The target is a Fis family transcriptional regulator from Burkholderiaceae, and the sequence used here may represent just one domain. Its binding site is mostly helical, a patch of leucines and alanines accompanied by histidines and other polar or charged side chains.

Target sequence: MDQASVREQSLTSHLALAACRDGHGNGHLFNELMRTVYLAWFLQQDGYGNEPVGRFKAAEYAVEAALELAHAANEWVLAEDAVPVFKSLLALHDAQLATVPQHKIVSADRRLRQFLAGTASSPVPDADPDGMS

The starting design is a helical minibinder of 68 residues: KKKKKKKKKKEAKKFLKKILYEGRDLLEEAGIESIEELFERNGDALSFVLSVLDKEELKTIWDEFKNQ

Folding the sequences together gives this model.
């Protein structure tokens, strides 16, 4: 992935968060956020990052809550206390995109596509009370 | 109806300005040089703005942003 593509992906993710935060989100934008979170998770599993697992789980919980509200009230809402969670995970992913070898990024994207094609509900393990597993 | 439209325009302008000023470094790093380019490449995230503001309003806000 060349540098221009890396910067475009980072911009797309940050704009998705801004829209979701300000009440202009939709299912596609929440999906974009979660794809970025899962890519960051797979790259962290390869040694690129040290965010606690609980932060990734908190992002999942926030999107699950948004999905429930969308189904019940047709309203896509990102909770304000979830905004810092996504900001930290997007910052992690920005750093990964800037430093991680391209073949590792391609490999993580392949794992994301494999996860999406499967039946598992999450690639992220459940967190212990302290956010460690 | 007219009051709702004015309120939506104010909200759309506020949202667009927030994106531009908070995201200045990201826009520069991505090589976004015009308002047309921004919306062409990021229309899903900016769909609310596109539904409310016309081209002249968008360009005015972009030009103000670039003069900062």
């Amino acid at each position: 992935m060349d540098q221009a593509s890396v910067r475009e992906q980072s911009l797309t993710s940050h704009l998705a968060l801004a829209a979701c935060r300000d009440g202009h989100g939709n299912g596609h934008l929440f999906n974009e956020l979660m794809r970025t979170v899962y890519l960051a998770w797979f790259l962290q599993q390869d040694g690129y990052g040290n965010e606690p697992v609980g932060r990734f789980k908190a992002a999942e919980y926030a999107v699950e809550a948004a999905l429930e509200l969308a189904h019940a009230a047709n309203e896509w809402v990102l909770a304000e206390d979830a905004v810092p969670v996504f900001k930290s995970l997007l910052a992690l992913h920005d750093a990964q995109l800037a430093t991680v070898p391209q073949h590792k990024i391609v490999s993580a994207d392949r794992r994301l596509r494999q996860f999406l094609a499967g039946t598992a509900s999450s690639p992220v393990p459940d967190a212990d009370p302290d956010g460690m597993s | 109806k007219k009051k709702k439209k004015k309120k939506k325009k104010k909200e759309a302008k506020k949202f667009l300005k927030k994106i531009l000023y908070e995201g200045r470094d990201l826009l520069e790093e991505a090589g976004i040089e015009s308002i047309e380019e921004l919306f062409e490449r990021n229309g899903d995230a900016l769909s609310f703005v596109l539904s409310v503001l016309d081209k002249e309003e968008l360009k005015t806000i972009w030009d103000e942003f670039k003069n900062q």

All structures and binding effects described here are predicted by computation, and none has been measured. Each candidate applies mutations chosen by a script to the working design, the best sequence up to that point, and is compared with it. Mutations always refer to the binder.

## Candidate 1

Together, p.Ile19Ser, p.Glu29Gln and p.Ala30Met give a predicted loss. They remove a hydrophobic side chain, neutralize a charge and add bulk, all in the binder's first helix. Neither this candidate nor the starting design can be placed reliably on the target, so contacts cannot explain the difference.

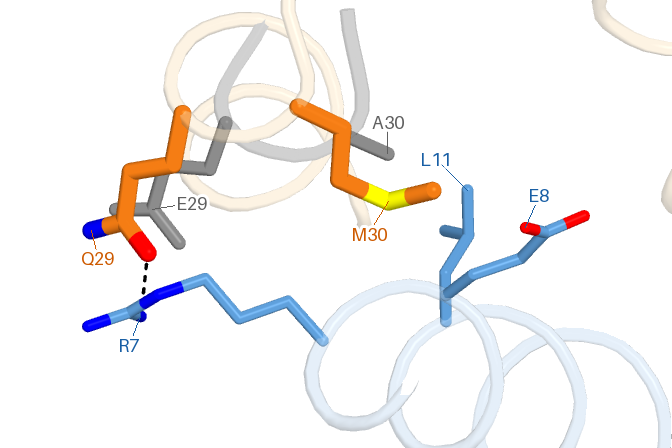
Mutations p.Ala30Met and p.Glu29Gln near target Arg7, Glu8 and Leu11, with old side chains gray, new ones orange and target residues blue. The close-ups each come from a single predicted structure, whose polar contacts are dashed; a bond that most other predictions lack is treated as absent in the text.

## Candidate 2

The mutation p.Leu26Tyr leaves predicted binding about the same. The first helix acquires an aromatic ring and a hydroxyl, but the binder's position remains uncertain, and the mutation is not kept.

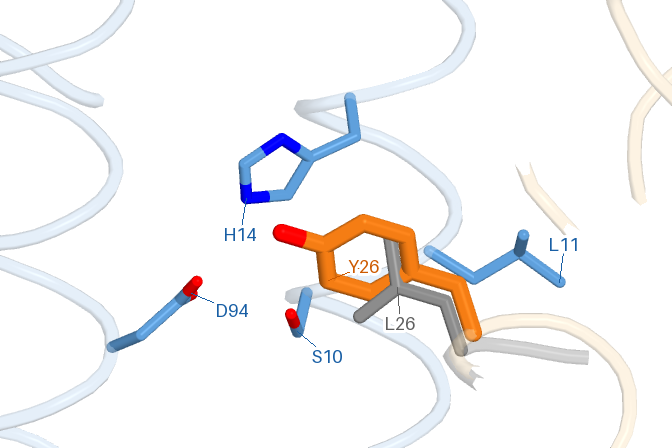
Mutation p.Leu26Tyr beside target Ser10, Leu11, His14 and Asp94.

## Candidate 3

With p.Glu29Trp, p.Ala30Tyr and p.Phe48Tyr, the design is expected to be a weaker binder. Two large aromatics enter the first helix and a hydroxyl enters the third. There is no dependable model of the complex to show which is responsible.

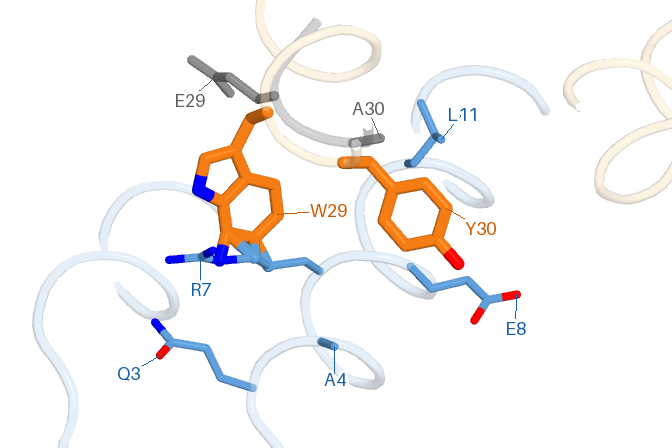
Mutations p.Ala30Tyr and p.Glu29Trp near target Arg7, Glu8 and Leu11.

## Candidate 4

Combining p.Glu29Asp, p.Ala45Leu and p.Phe48Asn brings a predicted loss. An acidic side chain shortens in the first helix, while the third gains bulk at one position and loses a ring at another. How these residues meet the target is unresolved.

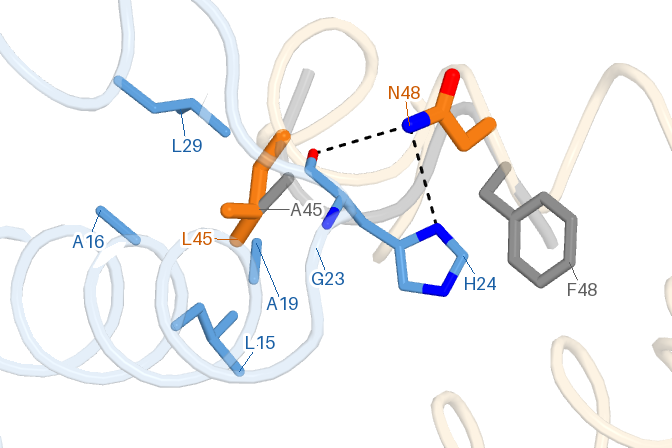
Mutations p.Ala45Leu and p.Phe48Asn with target Leu15, Ala19, His24 and Leu29.

## Candidate 5

The mutations p.Leu26Asn, p.Arg41Lys and p.Ala45Asp, one in each helix, are expected to make a weaker binder. Two nonpolar side chains become polar or charged, which may leave less surface suited to burial, but no reliable contacts are available to test that idea.

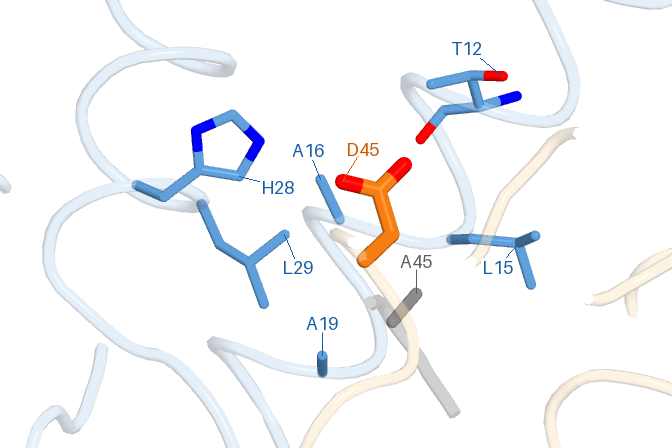
Mutation p.Ala45Asp among target Thr12, Leu15, Ala16 and Leu29.

## Candidate 6

On its own, p.Ala30Gly produces a predicted loss. Glycine generally destabilizes helices and might loosen the first helix here, although the binding geometry is still uncertain. The starting sequence remains the working design.

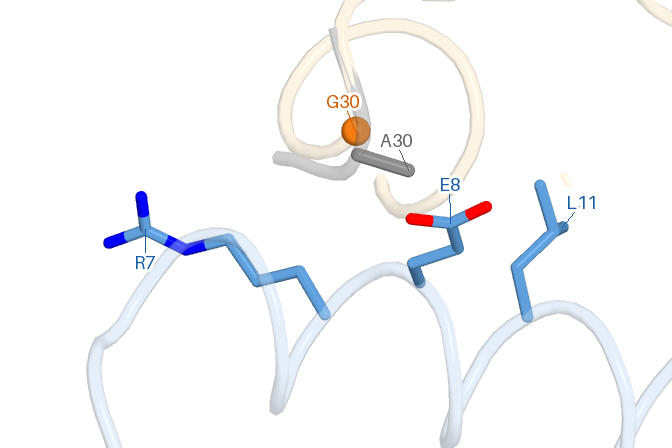
Mutation p.Ala30Gly near target Arg7, Glu8 and Leu11.

## Candidate 7

The mutation p.Gly23Leu yields a large predicted gain. The binder now takes a well-defined position, with the new leucine in its first helix nestled against target Leu11, His14 and Leu15. Leucine probably supplies a hydrophobic anchor where glycine has no side chain to offer, and it may also steady the helix. This becomes the working design.

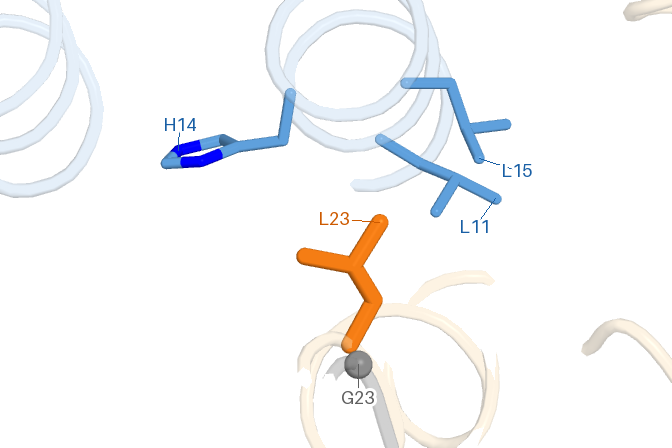
Mutation p.Gly23Leu with target Leu11, His14 and Leu15.

## Candidate 8

Introducing p.Glu11Asp, p.Leu26Ile and p.Leu27Ala causes a large predicted loss. In the first helix, the shorter Asp11 gives up a glancing contact with target His24. Binder Ile26 still meets target Leu11 and His14 and adds Ser10, while binder Ala27 still reaches target Leu11. These modest contact changes explain little, though alanine may cover the target leucine less fully.

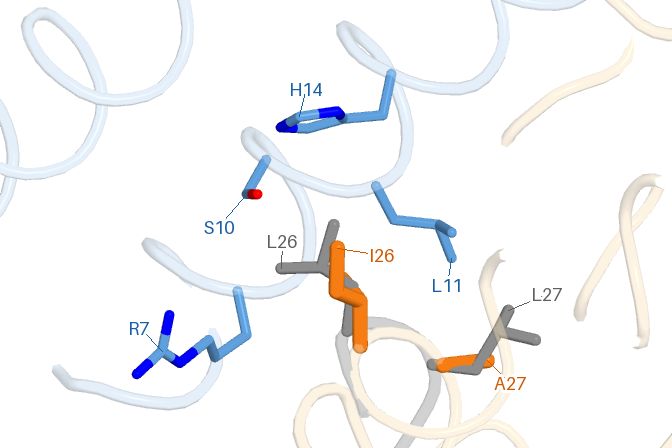
Mutations p.Leu26Ile and p.Leu27Ala beside target Ser10, Leu11 and His14.

## Candidate 9

A design carrying p.Glu11Lys, p.Phe15Leu and p.Leu26Gln is expected to be a much weaker binder. Phe15, in the binder's first helix, lies across target Ala18, Ala19, Asp22 and His24, of which leucine retains only Asp22. Binder Lys11 has no lasting contact, and Gln26 keeps target His14 but loses Leu11. Salt bridges from binder Lys18 to target Asp22 and from binder Glu22 to target Arg21 also disappear, suggesting that the mutations jointly unsettle the helix's fit.

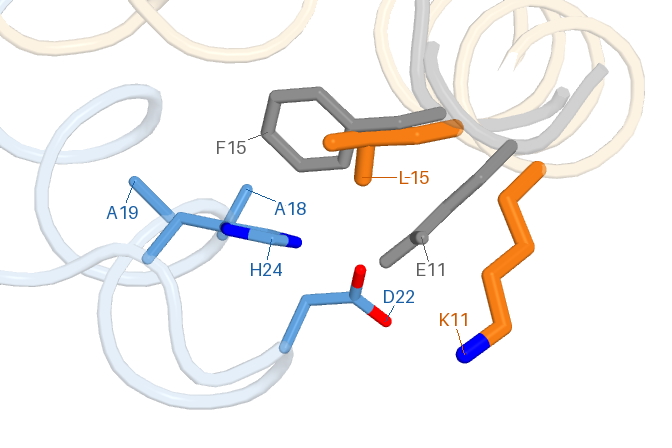
Mutations p.Phe15Leu and p.Glu11Lys with target Ala18, Ala19, Asp22 and His24.

## Candidate 10

The combination of p.Leu26Tyr, p.Gly43Pro and p.Asp44His gives a predicted gain, and all three are carried forward. Binder Tyr26 preserves the contacts with target Leu11 and His14, adds Ser10, and hydrogen-bonds to His14 and Asp94. In the loop before the third helix, His44 exchanges a hydrogen bond to target His28 for a backbone hydrogen bond with target Asn26, and rests against His28 and Leu29. Binder Pro43 makes no stable contact but may stiffen the loop.

Elsewhere, binder Glu11 gains a hydrogen bond to target His24, while binder Ile19 loosens from target Leu15. No single mutation can take the credit. Tyrosine makes no clear difference in candidate 2, so any benefit here may depend on Leu23 or the altered loop.

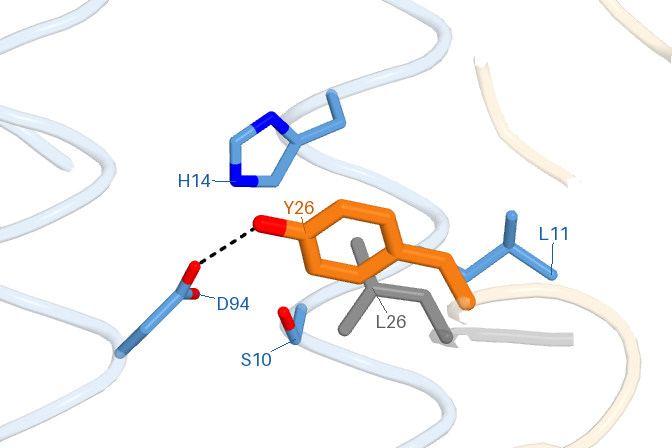
Mutation p.Leu26Tyr with target Ser10, Leu11, His14 and Asp94.

## Candidate 11

For p.Ala30Asp, p.His44Asp and p.Ala45Ser, the result is a predicted loss. Binder Asp30 and Ser45 add hydrogen bonds to the target backbone at Glu8 and Ala16, respectively, and Asp44 bonds to target His28 in place of Asn26. However, binder Glu11 leaves target His24, and binder Glu29 loses its salt bridge to target Arg7. The new bonds may not repay these losses and the cost of stripping water from polar groups.

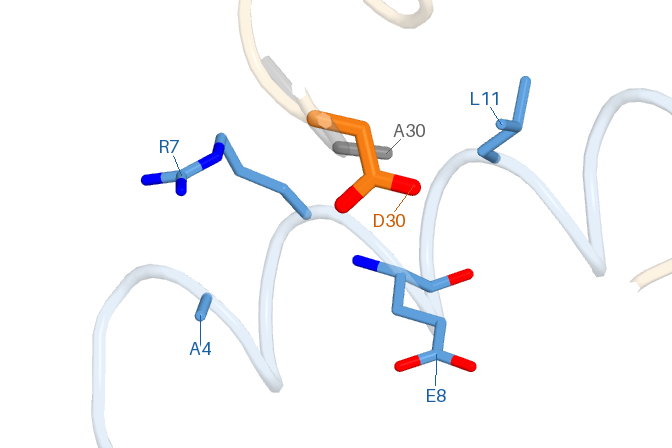
Mutation p.Ala30Asp near target Arg7, Glu8 and Leu11.

## Candidate 12

The single mutation p.Phe15His leads to a large predicted loss. Histidine stays against target Asp22 and His24 and even hydrogen-bonds to Asp22, but it lacks phenylalanine's contacts with Ala18 and Ala19. Farther along the helix, contacts with target Arg7 weaken too. Covering the alanines with a nonpolar ring appears to matter more than the added bond.

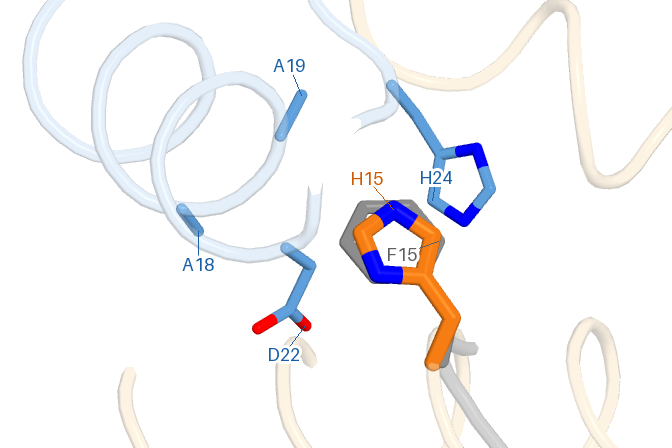
Mutation p.Phe15His beside target Ala18, Ala19, Asp22 and His24.

## Candidate 13

With p.Ile19Val, p.Leu27Tyr and p.His44Tyr, the candidate is expected to be a weaker binder. Binder Val19 settles against target Leu15, which isoleucine only grazes, and Tyr44 keeps the backbone bond with target Asn26 but loses Leu29. Binder Tyr27 maintains contact with target Leu11 as its neighbors Ala30 and Ile32 lose theirs. The larger rings may fit less snugly, but their effects cannot be separated.

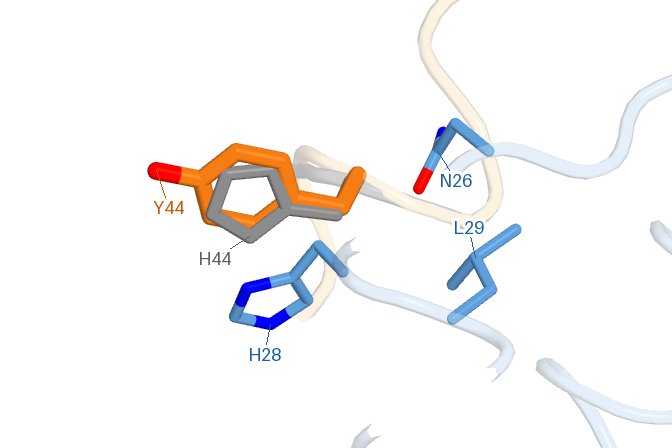
Mutation p.His44Tyr with target Asn26, His28 and Leu29.

## Candidate 14

Together, p.Glu11Tyr, p.Glu29Tyr and p.Ala45Asn incur a large predicted loss. In the working design, these positions provide a hydrogen bond to target His24, a salt bridge to Arg7 and a nonpolar contact with Leu15, respectively. With all three replaced, the binder can no longer be placed with confidence, so the cause cannot be localized.

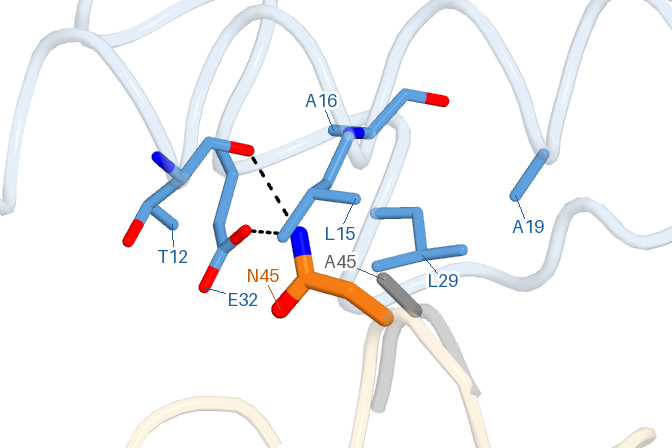
Mutation p.Ala45Asn among target Thr12, Leu15, Ala16 and Leu29.

## Candidate 15

The design with p.Lys1Gly, p.Leu27Ile and p.Asn42Phe is expected to be a stronger binder. In the binder's loop, Asn42 hydrogen-bonds to target Thr12 and touches Leu15, whereas phenylalanine forgoes that bond and spreads over Glu8, Leu11, Thr12 and Leu15. Binder Ile27 keeps the contact with target Leu11, and position 1 has no regular partner before or after.

Broader nonpolar coverage by Phe42 is a plausible explanation, though it is not tested alone. The gain comes despite the loss of binder Glu11's hydrogen bond to target His24. All three mutations join the working design.

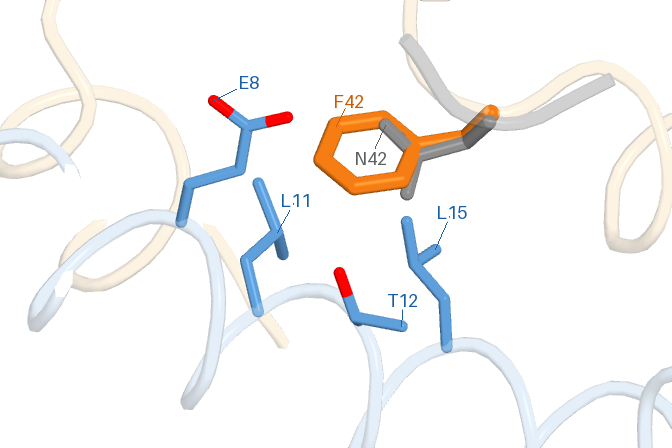
Mutation p.Asn42Phe with target Glu8, Leu11, Thr12 and Leu15.

## Candidate 16

Applying p.Tyr26Phe, p.Glu29Gln and p.Ala45Leu results in a large predicted loss. Lacking a hydroxyl, binder Phe26 cannot hydrogen-bond to target His14 and Asp94, and it also loses Leu11. Binder Gln29 only brushes target Arg7. Binder Leu45 extends from target Leu15 to Thr12 and Leu29, yet binder Arg41 loses its salt bridge to target Glu8, and His44 its bond with target Asn26. Both the missing hydroxyl and crowding at position 45 could contribute.

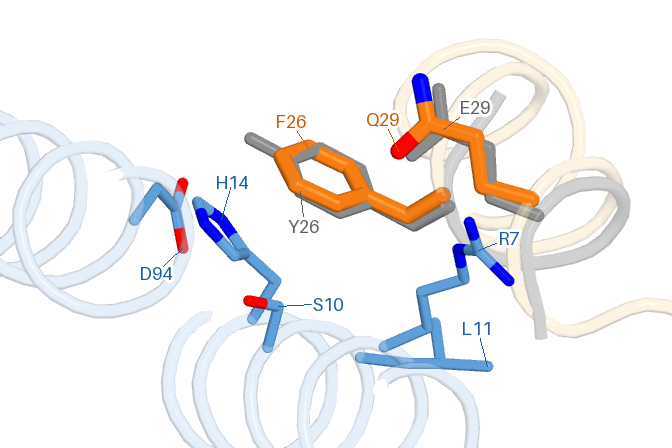
Mutations p.Tyr26Phe and p.Glu29Gln near target Arg7, Leu11, His14 and Asp94.

## Candidate 17

The mutations p.Glu22Asp, p.Leu23Trp and p.Phe48Ser are expected to make a much weaker binder. The shorter acid at binder position 22 loses the salt bridge to target Arg21. Binder Trp23 meets the same target residues as leucine, and Ser48 stays against target His24, adding a hydrogen bond. Binder Phe15 also parts from target Ala18, perhaps because the bulky tryptophan shifts the helix, though no mutation is isolated.

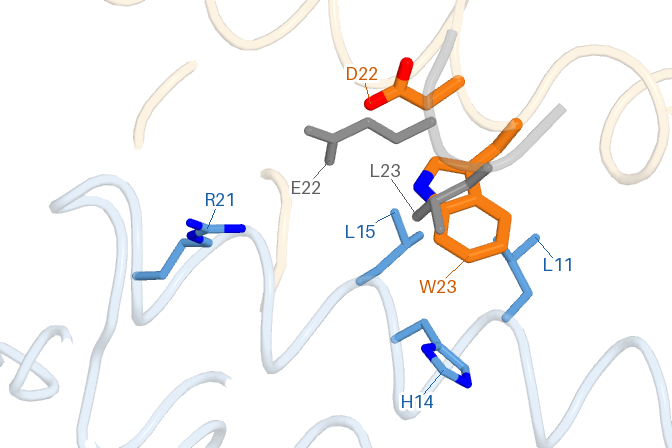
Mutations p.Leu23Trp and p.Glu22Asp with target Leu11, His14, Leu15 and Arg21.

## Candidate 18

By itself, p.Phe15Thr gives a predicted loss. Threonine only skims target Asp22 and His24 and misses Ala18 and Ala19. Binder Ile19 picks up contact with target Ala18, apparently too little to compensate. Like leucine and histidine at position 15, threonine fails to span the surface that phenylalanine covers.

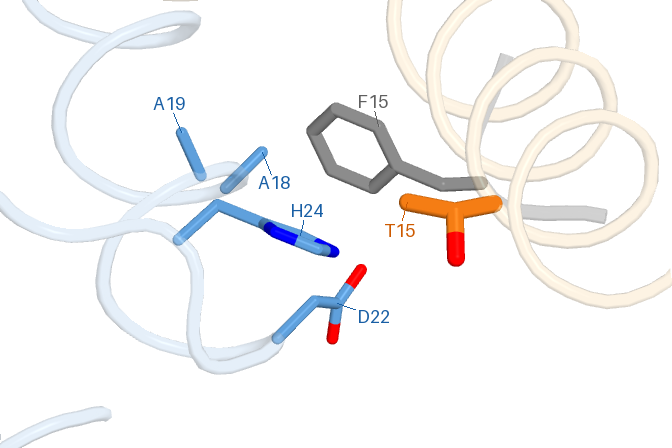
Mutation p.Phe15Thr beside target Ala18, Ala19, Asp22 and His24.

## Candidate 19

After p.Tyr26Arg, predicted binding is essentially unchanged. Arginine retains a hydrogen bond to target His14 and forms a salt bridge with Asp94, while losing contact with Ser10 and Leu11. Binder Glu29 and Ala30 also disengage from target Arg7. The charge pair may offset the reduced packing, and the working design keeps tyrosine.

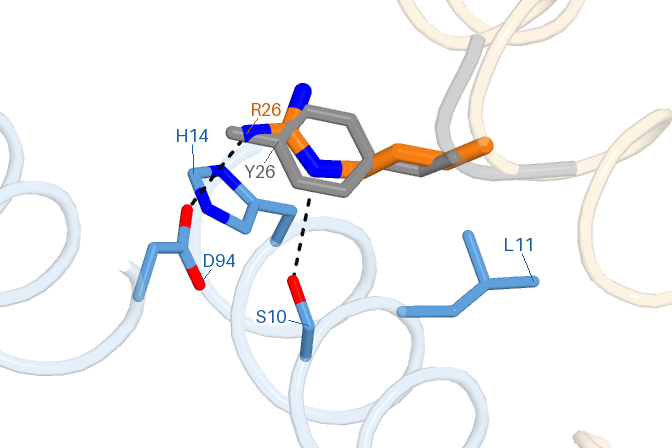
Mutation p.Tyr26Arg with target Ser10, Leu11, His14 and Asp94.

## The final design and what the target favors

The best design overall is candidate 15, a large predicted gain over the start, with a confidently modelled interface. It carries p.Lys1Gly, p.Gly23Leu, p.Leu26Tyr, p.Leu27Ile, p.Asn42Phe, p.Gly43Pro and p.Asp44His.

Final sequence: GKKKKKKKKKEAKKFLKKILYELRDYIEEAGIESIEELFERFPHALSFVLSVLDKEELKTIWDEFKNQ

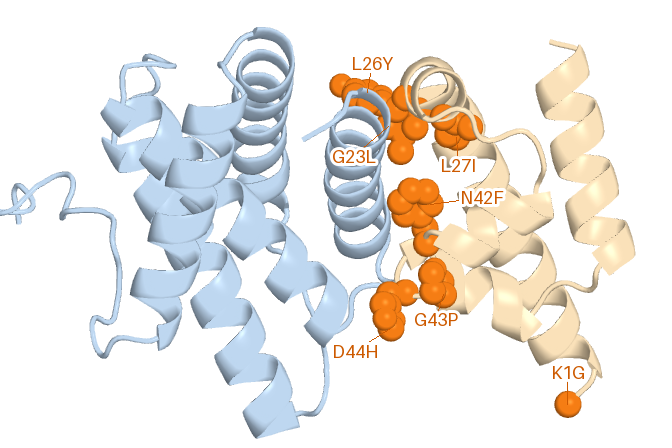
The final complex, with the target pale blue, the binder pale orange and side chains that differ from the start as orange spheres.

The predictions favor a binder whose first helix lays hydrophobic side chains over the target's leucines and alanines. The clearest evidence, from single mutations, supports leucine at binder position 23, against target Leu11, His14 and Leu15, and phenylalanine at binder position 15, across target Ala18 and Ala19. Binder Ile27 and Phe42 extend this surface, and His44 engages target Asn26 and His28, although their support comes only from combined mutations.

Around this core, the predictions favor polar groups with enough reach. Binder position 26 suits a side chain that bonds with both target His14 and Asp94, with tyrosine and arginine doing about equally well. Binder Lys18, Glu22 and Arg41 supply complementary charges for target Asp22, Arg21 and Glu8, respectively.

The predictions argue against smaller or more polar replacements for binder Phe15, and against glycine at helical positions 23 and 30. More tentatively, since these changes always come with others, they discourage enlarging Leu23 or Ala45, shortening Glu22, and replacing Glu29 or Phe48. An extra hydrogen bond is not expected to help when it costs coverage of the target's nonpolar patch.